# Editing an antibody Fv against a bacterial FCP1 homology domain-containing protein

The target, an FCP1 homology domain-containing protein from bacteria (residues unprefixed): MIYLLDLNYTLVDKEKDAPRIRPMELQIELETYRQWLIDMLKGKYVILTTARMQKYEIFTLNRIYTKTNWLPNESFFSIFRHLPHIKKEWILKWRIFPKHGNNPEQFFAIESNPQTRAMYAKYGIKSAPAIDDFGNRISI

The starting Fv (heavy chain H:, light chain L:, each numbered sequentially): VH: QVQLVQSGGGLVKPGGSLRLSCAASGFTFDDPESSWIRQAPGKGLEWVSDIFDIEDDEEYADFVKGRLTISRDNVKNSMYLHMNSLRVEDTAVYYCARWDDDNVVWGQGTLVTVSA VL: EIVMTQSPGTLSLSPGETATLSCRASQMIDEVPVAWYQQRRGQAPRLLIYGNSHRETDTPDRFRGSGSGTDFILTISRLEPEDFAVYYCQYASSDTGTFGQGTKLEIK

Predicted structure:
Amino acid sequence: MIYLLDLNYTLVDKEKDAPRIRPMELQIELETYRQWLIDMLKGKYVILTTARMQKYEIFTLNRIYTKTNWLPNESFFSIFRHLPHIKKEWILKWRIFPKHGNNPEQFFAIESNPQTRAMYAKYGIKSAPAIDDFGNRISI
Amino acid sequence: QVQLVQSGGGLVKPGGSLRLSCAASGFTFDDPESSWIRQAPGKGLEWVSDIFDIEDDEEYADFVKGRLTISRDNVKNSMYLHMNSLRVEDTAVYYCARWDDDNVVWGQGTLVTVSA
Amino acid sequence: EIVMTQSPGTLSLSPGETATLSCRASQMIDEVPVAWYQQRRGQAPRLLIYGNSHRETDTPDRFRGSGSGTDFILTISRLEPEDFAVYYCQYASSDTGTFGQGTKLEIK
């Protein structure tokens, strides 16, 4: 099973209404991560798939590693401006499928954005948020 | 169908402030994902910002950093662009755009004139 | 900073012809961060192409984006009367959204 892991509001432990911090490098420096989610994913094949722009990739991966001593097996950050689910669909079709094949049963997405979950469903890929509408943590 | 109606433009002196409004009709404004582009009279397009709240994805042109603040009013189904410390070179028609499914919906444009 | 330079400034063609619009970046572009916009007289801009070659949903298939490195091209086949407008390329990367100066496509 390959896990497609979202970054914001999934791995990053923050609320939607949290203050935005700028410059973005400072926000990344201050980020914290859901350790329970990382613990659940240890030993699994994880691809970080994010609408965060590629110029922040090194800062993001360094921060994840420094705080958690964990990294995904692969990461794909976004390279152009559009809606987040369009960016992630591009990553799926032109980075993930070419490398891993397009059989949907090999993938499971942990994803906070309903539009992105609908996009994954279009390809037959199952998905769920890390925390559901009732506050229950995902169980895999 | 879905429309964006802009207002709040006008004439302001350099160093002044102005609030642009972008009101949605034909849908609820629950999750504002917007883009801003401007065009000086008789000139080409200039990017202002892209803001995608649900992914915390936000970029601004250098000329707007530290001067631009966005707010929203879900009761009025509107977004507001607060512009501060305005300069003569900020004179332009400002377009808001909302990203909706597989389309981009544009407002009609709002003229901002910054003149001494 | 990346500068996007479009050529020609004005292109005069007739309906049914093919338009080729060029956009040059001042330095190499590592990925496919180019977008193309159309602006008809008196209207808001319209996104046509993103990610160098991907058409937005309502963009007709006669519009084709291509190119790499520093040179990017918008091709418009079988020109229709509504295609006579100003076209802008955009370097839409992670840290900037720089537009070219535009190419006016006008009826001959």
């Amino acid at each position: 099973m390959i896990y497609l892991l979202d970054l914001n509001y999934t791995l990053v432990d923050k609320e939607k209404d949290a203050p935005r911090i700028r410059p973005m490098e400072l926000q990344i420096e201050l980020e914290t991560y859901r350790q329970w989610l990382i613990d659940m994913l240890k030993g699994k094949y994880v691809i970080l798939t994010t609408a965060r722009m590629q110029k922040y990739e090194i800062f993001t991966l360094n921060r994840i590693y420094t705080k958690t001593n964990w990294l995904p097996n692969e990461s794909f950050f976004s390279i152009f401006r559009h809606l987040p689910h369009i960016k992630k669909e591009w990553i799926l079709k032109w980075r993930i499928f070419p490398k891993h094949g397009n059989n949907p049963e090999q993938f499971f997405a942990i994803e906070s954005n309903p539009q992105t979950r609908a996009m994954y469903a279009k390809y037959g890929i199952k998905s769920a948020p890390a925390i559901d509408d009732f506050g229950n943590r995902i169980s895999i | 169908q879905v429309q964006l109606v802009q207002s709040g433009g006008g004439l302001v002196k350099p160093g002044g402030s102005l609030r642009l409004s972008c009101a949605a009709s034909g849908f609820t404004f629950d999750d504002p994902e917007s883009s801003w582009i401007r065009q000086a009279p008789g000139k080409g397009l200039e990017w202002v910002s892209d803001i995608f709240d649900i992914e915390d994805d936000e970029e601004y042109a250098d000329f707007v950093k530290g001067r631009l603040t966005i707010s929203r009013d879900n009761v009025k189904n509107s977004m507001y662009l607060h512009m501060n410390s305005l300069r003569v070179e900020d004179t332009a028609v400002y377009y808001c755009a909302r990203w909706d499914d597989d389309n981009v919906v544009w407002g009609q444009g709002t003229l901002v004139t910054v003149s001494a | 900073e990346i500068v996007m330079t479009q050529s020609p400034g004005t292109l005069s063609l007739s309906p049914g012809e093919t338009a080729t619009l060029s956009c040059r970046a001042s330095q190499m572009i590592d990925e496919v961060p180019v977008a193309w916009y159309q602006q008809r007289r008196g209207q808001a801009p319209r996104l046509l192409i993103y990610g160098n070659s991907h058409r937005e949903t309502d963009t007709p298939d006669r519009f084709r984006g291509s190119g790499s490195g520093t040179d990017f091209i918008l091709t418009i086949s079988r020109l229709e009367p509504e295609d006579f407008a100003v076209y802008y390329c955009q370097y839409a990367s992670s840290d900037t959204g720089t537009f070219g100066q535009g190419t006016k496509l006008e009826i001959k």

All structures and effects on binding were computed by prediction, and none was measured.

## Round 1: L:E56R + L:A92G

My read on L:E56R + L:A92G was a probable loss of predicted affinity against the template, meaning the best design so far, here the starting Fv. L:Glu56 in CDR-L2 had hydrogen-bonded to His82, and L:Ala92 in CDR-L3 had rested against Arg81. The variant could not be placed reliably, so the cost of reversing a charge could not be separated from that of removing a methyl group.

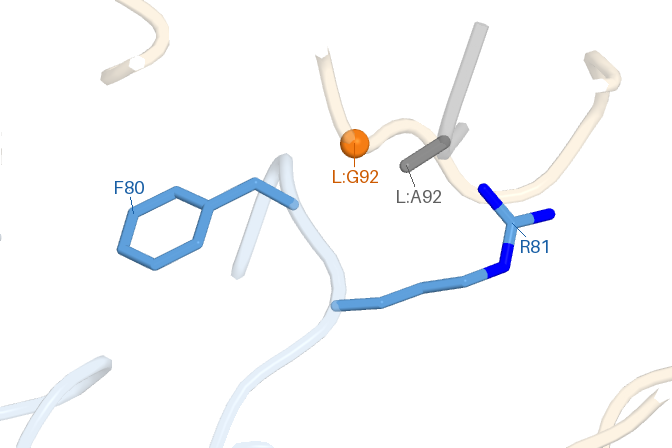
L:A92G beside Phe80 and Arg81, with the old side chain gray, the new one orange and target residues blue. The close-ups each come from a single predicted structure, whose polar contacts are dashed; the text goes by what most predictions agree on, which may be fewer bonds.

## Round 2: H:D50Y + H:D57E + L:S93L

With H:D50Y + H:D57E + L:S93L, predicted binding went down. In CDR-H2, H:Asp50 had formed a salt bridge with Arg81 and H:Asp57 another with Lys87, while the L:Ser93 backbone bonded to Arg81. No dependable pose emerged. Removing a countercharge for Arg81 was a plausible cause, though not an isolated one.

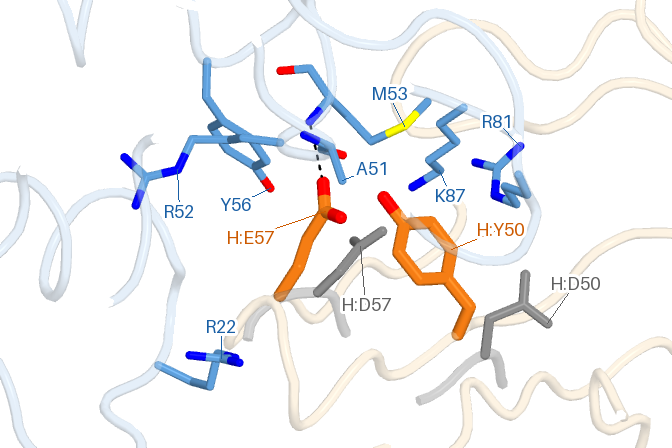
H:D57E and H:D50Y, with target residues including Arg22, Arg81 and Lys87.

## Round 3: H:E33L + H:D100Y

H:E33L + H:D100Y was predicted to come out ahead of the template. In CDR-H1, H:Glu33 had lain against Leu83, whereas the leucine packed against His82, perhaps sparing the cost of burying a carboxylate. In CDR-H3, H:Asp100 had only grazed Leu83, and the tyrosine found no lasting partner. The pose also shifted, with H:Asp53 trading its Arg20 salt bridge for a hydrogen bond to Tyr9, so credit was hard to assign. Both edits entered the template.

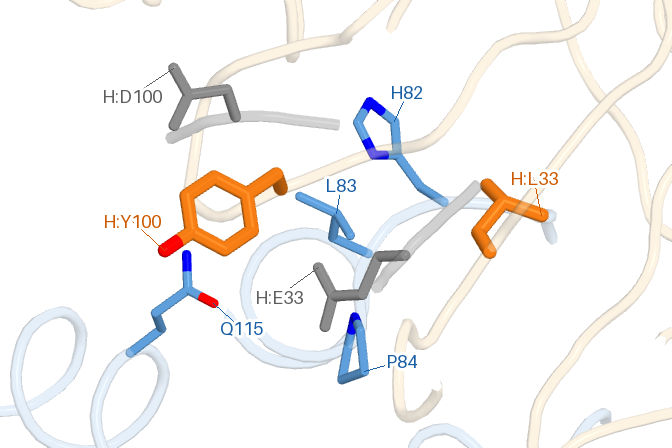
H:E33L and H:D100Y with His82, Leu83, Pro84 and Gln115.

## Round 4: H:L33Q + H:D56V

The prediction classed H:L33Q + H:D56V as affinity-lowering. H:Gln33 exchanged the leucine's His82 packing for a bond to that residue's backbone and contact with Arg81. H:Asp56 in CDR-H2 had paired with Lys55, bonded to Tyr56 and Arg22, and touched Met53; valine merely leaned on Arg20 in a shifted pose. I suspected the lost polar network, and the template stood.

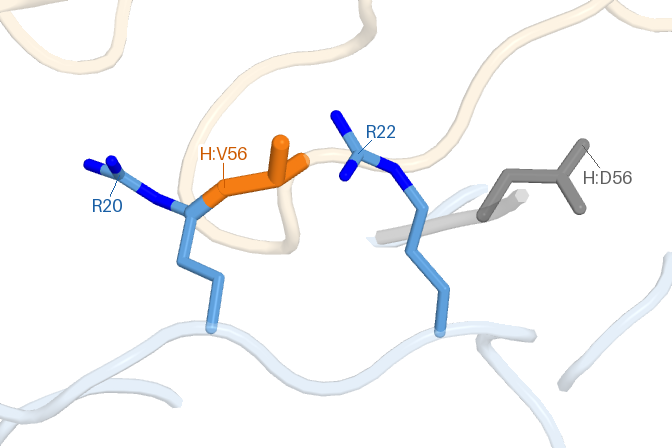
H:D56V near Arg20 and Arg22, with the old binder laid onto the new pose.

## Round 5: L:S93G

Taken on its own, L:S93G appeared to disfavor binding in the model. L:Ser93 had held Arg81 through backbone hydrogen bonds, while glycine only brushed Ile79, Phe80 and Arg81. Glycine has the same backbone groups, so its extra flexibility may have loosened CDR-L3.

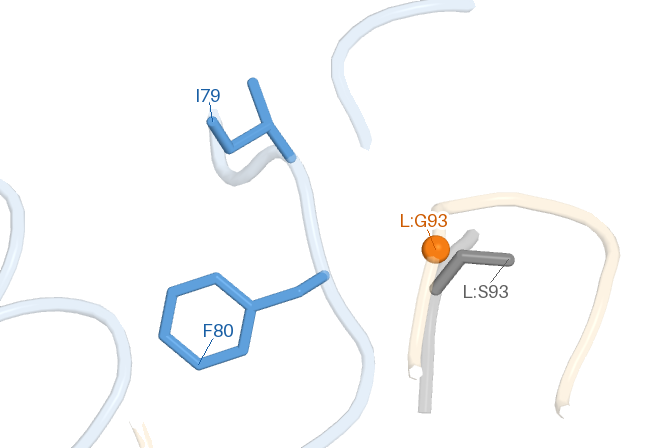
L:S93G next to Ile79 and Phe80.

## Round 6: H:D53E + H:D102E

I read H:D53E + H:D102E as a likely drop in computed affinity. H:Asp53 had bonded to Tyr9 and, through its backbone, to Arg20 and Arg22; glutamate kept only the Arg22 bond. H:Asp102 in CDR-H3 had bonded to His85 and Gln115, and its replacement made neither bond. With charge unchanged, the extra methylene at one or both sites probably spoiled the geometry.

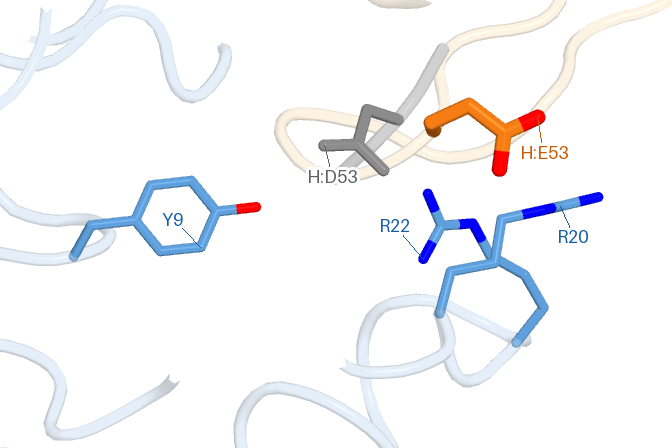
H:D53E with Tyr9, Arg20 and Arg22.

## Round 7: H:D57T + L:Y50F + L:S94T

Predicted binding fell sharply with H:D57T + L:Y50F + L:S94T. H:Asp57 had paired with Arg22 and bonded to the Met24 backbone, although it sat near the like-charged Glu25. The framework residue L:Tyr50 had packed against His82 and Ile86, and L:Ser94 in CDR-L3 had made only glancing contacts. The edits removed a charge and a hydroxyl and added a branch, but without a trustworthy pose I could not apportion the loss.

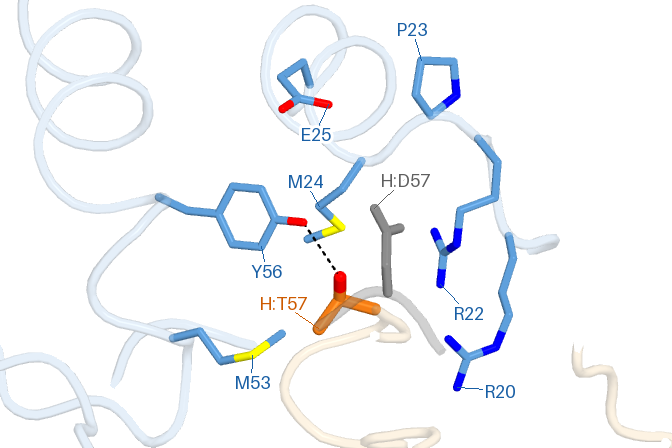
H:D57T amid target residues including Arg22, Met24 and Glu25.

## Round 8: H:D57E + L:A92N

H:D57E + L:A92N was expected to outperform the template. H:Glu57 gave up the Arg22 salt bridge and the proximity to Glu25, lying instead along Met24, Arg52, Met53 and Tyr56 and bonding to the Met53 backbone. Where alanine had by now hardly reached Arg81, L:Asn92 packed against it and bonded to its backbone. Both longer side chains seemed to find main-chain partners, and both were kept. H:D57E had also been in the losing combination of round 2, so its companions or the template evidently mattered.

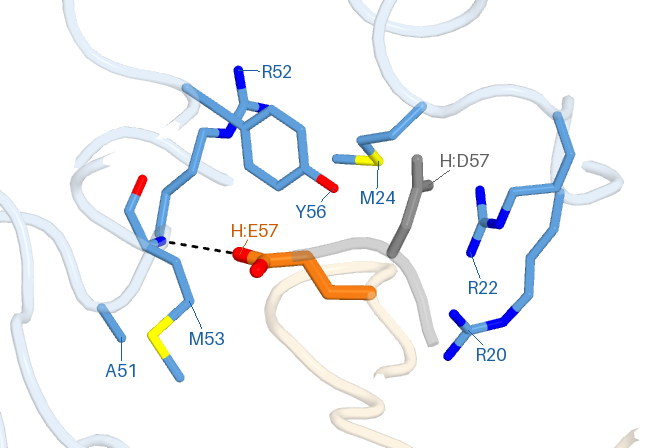
H:D57E near Met24, Arg52, Met53 and Tyr56, with the old binder laid onto the new pose.

## Round 9: L:S94D

L:S94D registered as affinity-preserving in the prediction. Serine had touched Met53 and made a main-chain bond with Ile79. Aspartate instead packed against Lys55, bonded to its backbone, and used its own backbone to reach Arg81. This looked like an even trade, and the template kept serine.

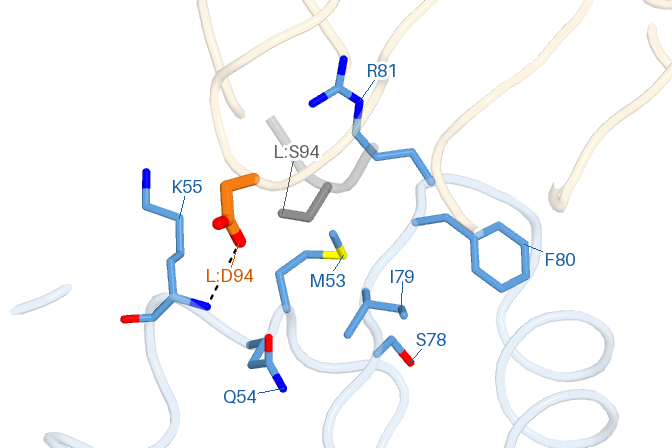
L:S94D with target residues including Met53, Lys55, Ile79 and Arg81.

## Round 10: H:I54Y

By itself, H:I54Y appeared to favor predicted binding. In CDR-H2, isoleucine had touched only Pro84. Tyrosine kept that contact, added packing against Tyr9 and Asn113, and hydrogen-bonded to Asp6, Ser112 and, through its backbone, Tyr9. A ring tipped with a hydroxyl seemed well suited to this partly polar site. H:Asp31 also gained a salt bridge with Lys16, while H:Asp53 lost one with Arg20. The tyrosine joined the template.

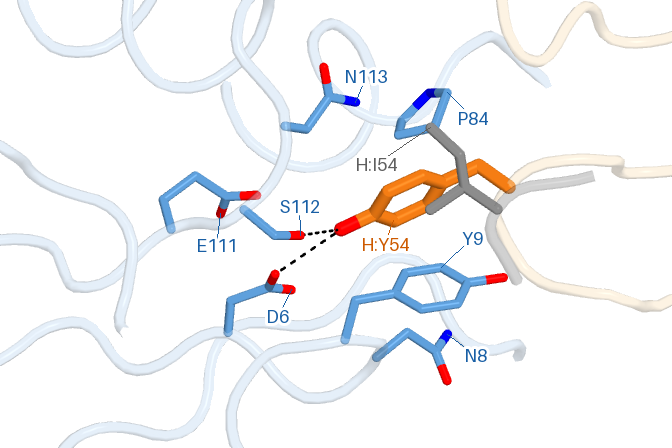
H:I54Y with target residues including Asp6, Tyr9, Pro84, Ser112 and Asn113.

## Round 11: H:E57F + L:Y50V + L:S94L

My reading of H:E57F + L:Y50V + L:S94L was a large loss of modelled affinity. H:Phe57 retained only packing against Met53, L:Val50 no longer reached Ile86, and L:Leu94 gained Phe80 but lost the main-chain bond with Ile79. H:Tyr54 also lost its bonds to Asp6 and Tyr9. The nonpolar replacements apparently could not repay the lost hydrogen bonds and packing.

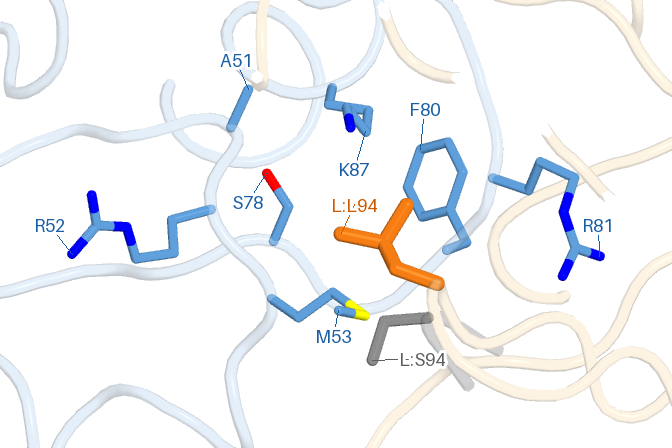
L:S94L with target residues including Met53, Phe80 and Arg81.

## Round 12: H:E57N

With H:E57N, computed binding dropped steeply. Asparagine bonded to Tyr56 and the Met24 backbone but let go of Arg52 and Met53. The effect spread, as H:Tyr54 lost its bonds to Asp6 and Tyr9 and H:Asp31 lost Lys16. I inferred that glutamate's reach, charge or both helped seat the heavy-chain loops.

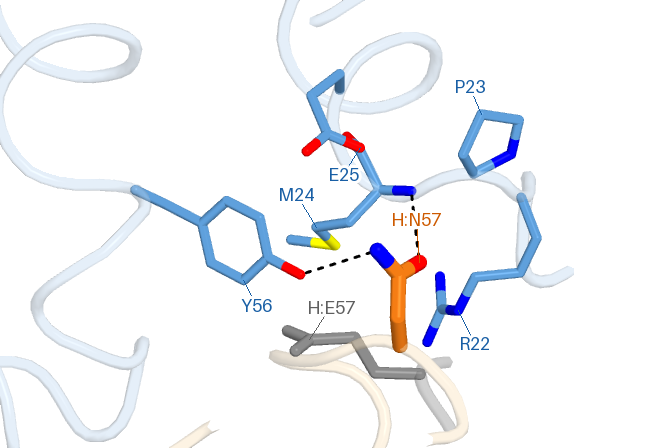
H:E57N near Arg22, Met24 and Tyr56, with the old binder laid onto the new pose.

## Round 13: H:F52E + H:W99L + L:S94D

H:F52E + H:W99L + L:S94D was predicted to place ahead of the template. In CDR-H2, H:Phe52 had packed against Met53 and Arg81, whereas glutamate lay against Pro84. In CDR-H3, leucine gave up most of the tryptophan's contact with His82 and Leu83. L:Asp94 repeated its round 9 contacts and added a bond to the Gln54 backbone. Meanwhile H:Tyr54 exchanged Asp6 and Pro84 for Lys16 and the backbones of Ser112 and Asn113.

Removing two aromatics may have let the loops resettle, but the contacts did not clearly explain the gain, and L:S94D alone had been neutral on an earlier template. All three edits were carried forward.

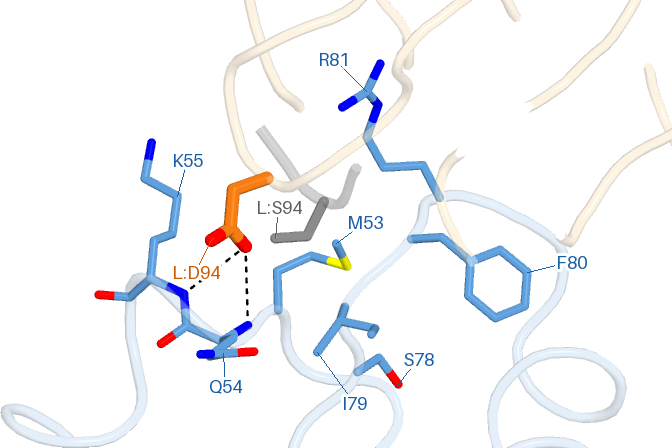
L:S94D with target residues including Gln54, Lys55 and Arg81.

## Round 14: H:Y54L + L:D30M + L:D94W

The model marked H:Y54L + L:D30M + L:D94W as strongly affinity-lowering. H:Leu54 still packed against Tyr9 and Asn113 but, lacking a hydroxyl, made no bonds to Ser112 or Asn113. In CDR-L1, methionine forfeited the salt bridge between L:Asp30 and Arg95. L:Trp94 lay against Met53, Lys55 and Ile79 and regained the Ile79 main-chain bond, but lost those to Gln54, Lys55 and Arg81. The polar losses probably outweighed the added packing.

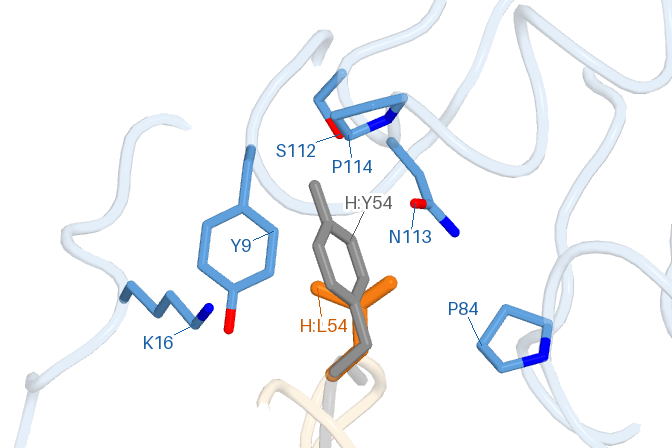
H:Y54L with target residues including Tyr9, Lys16, Ser112 and Asn113.

## Round 15: H:D31N + H:D56N

Taken together, H:D31N + H:D56N appeared to disfavor binding heavily in the prediction. In CDR-H1, H:Asn31 lost the Lys16 salt bridge and only skimmed Pro84. H:Asn56 lost the bridges to Arg20 and Arg22, bonding instead to the Ala51 and Met53 backbones. The pose shifted and H:Tyr54 left Tyr9. Since the amides preserved size, the missing charge was the likeliest cause.

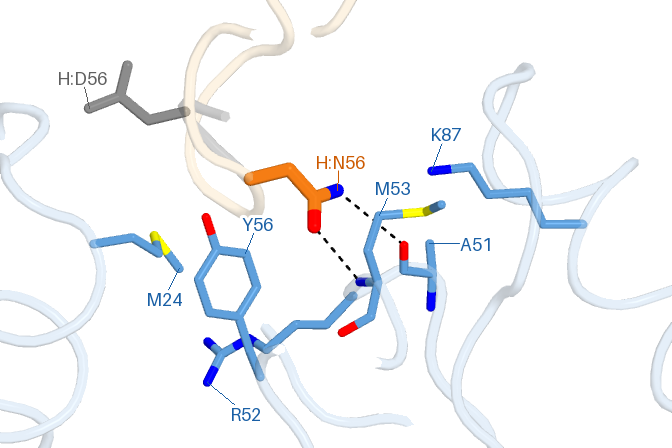
H:D56N near Ala51, Arg52 and Met53, with the old binder laid onto the new pose.

## The resulting design

The best design came from round 13 and carried H:E33L + H:F52E + H:I54Y + H:D57E + H:W99L + H:D100Y + L:A92N + L:S94D. It was predicted to bind far better than the start, with a confidently modelled interface.

Its sequence: VH: QVQLVQSGGGLVKPGGSLRLSCAASGFTFDDPLSSWIRQAPGKGLEWVSDIEDYEDEEEYADFVKGRLTISRDNVKNSMYLHMNSLRVEDTAVYYCARLYDDNVVWGQGTLVTVSA VL: EIVMTQSPGTLSLSPGETATLSCRASQMIDEVPVAWYQQRRGQAPRLLIYGNSHRETDTPDRFRGSGSGTDFILTISRLEPEDFAVYYCQYNSDDTGTFGQGTKLEIK

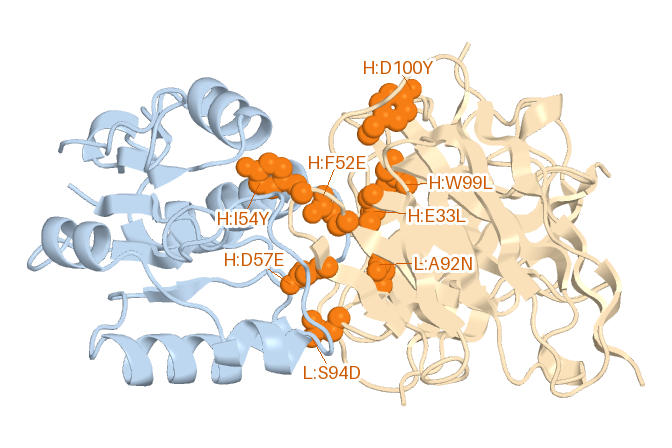
The whole final complex, target pale blue and binder pale orange, with side chains that differ from the start as orange spheres.

## What the target wants from a binder

The predictions favored carboxylates facing the target's basic residues: H:Asp31 at Lys16, H:Asp56 and H:Glu58 at Arg20 and Arg22, H:Glu59 at Lys55, H:Asp50 at Arg81 and L:Asp30 at Arg95. Arg81 was a hub, also held by H:Trp47, L:Asn92 and the CDR-L3 backbone. Nonpolar packing belonged around Ile79, Phe80, His82, Ile86 and Trp90, supplied by H:Leu33, L:Val32 and L:Tyr50.

Single edits gave the firmest preferences: at H:54, a hydroxyl-bearing ring reaching Tyr9, Ser112 and Asn113; at H:57, glutamate over asparagine beside Arg52 and Met53; and at L:93, serine over glycine. L:94 accepted either serine or aspartate. Mostly from combined edits, the predictions argued against neutralizing the paired acids, lengthening H:Asp53 and H:Asp102 together, or replacing hydrogen-bonding side chains with purely hydrophobic ones at H:54, H:56, H:57 and L:94.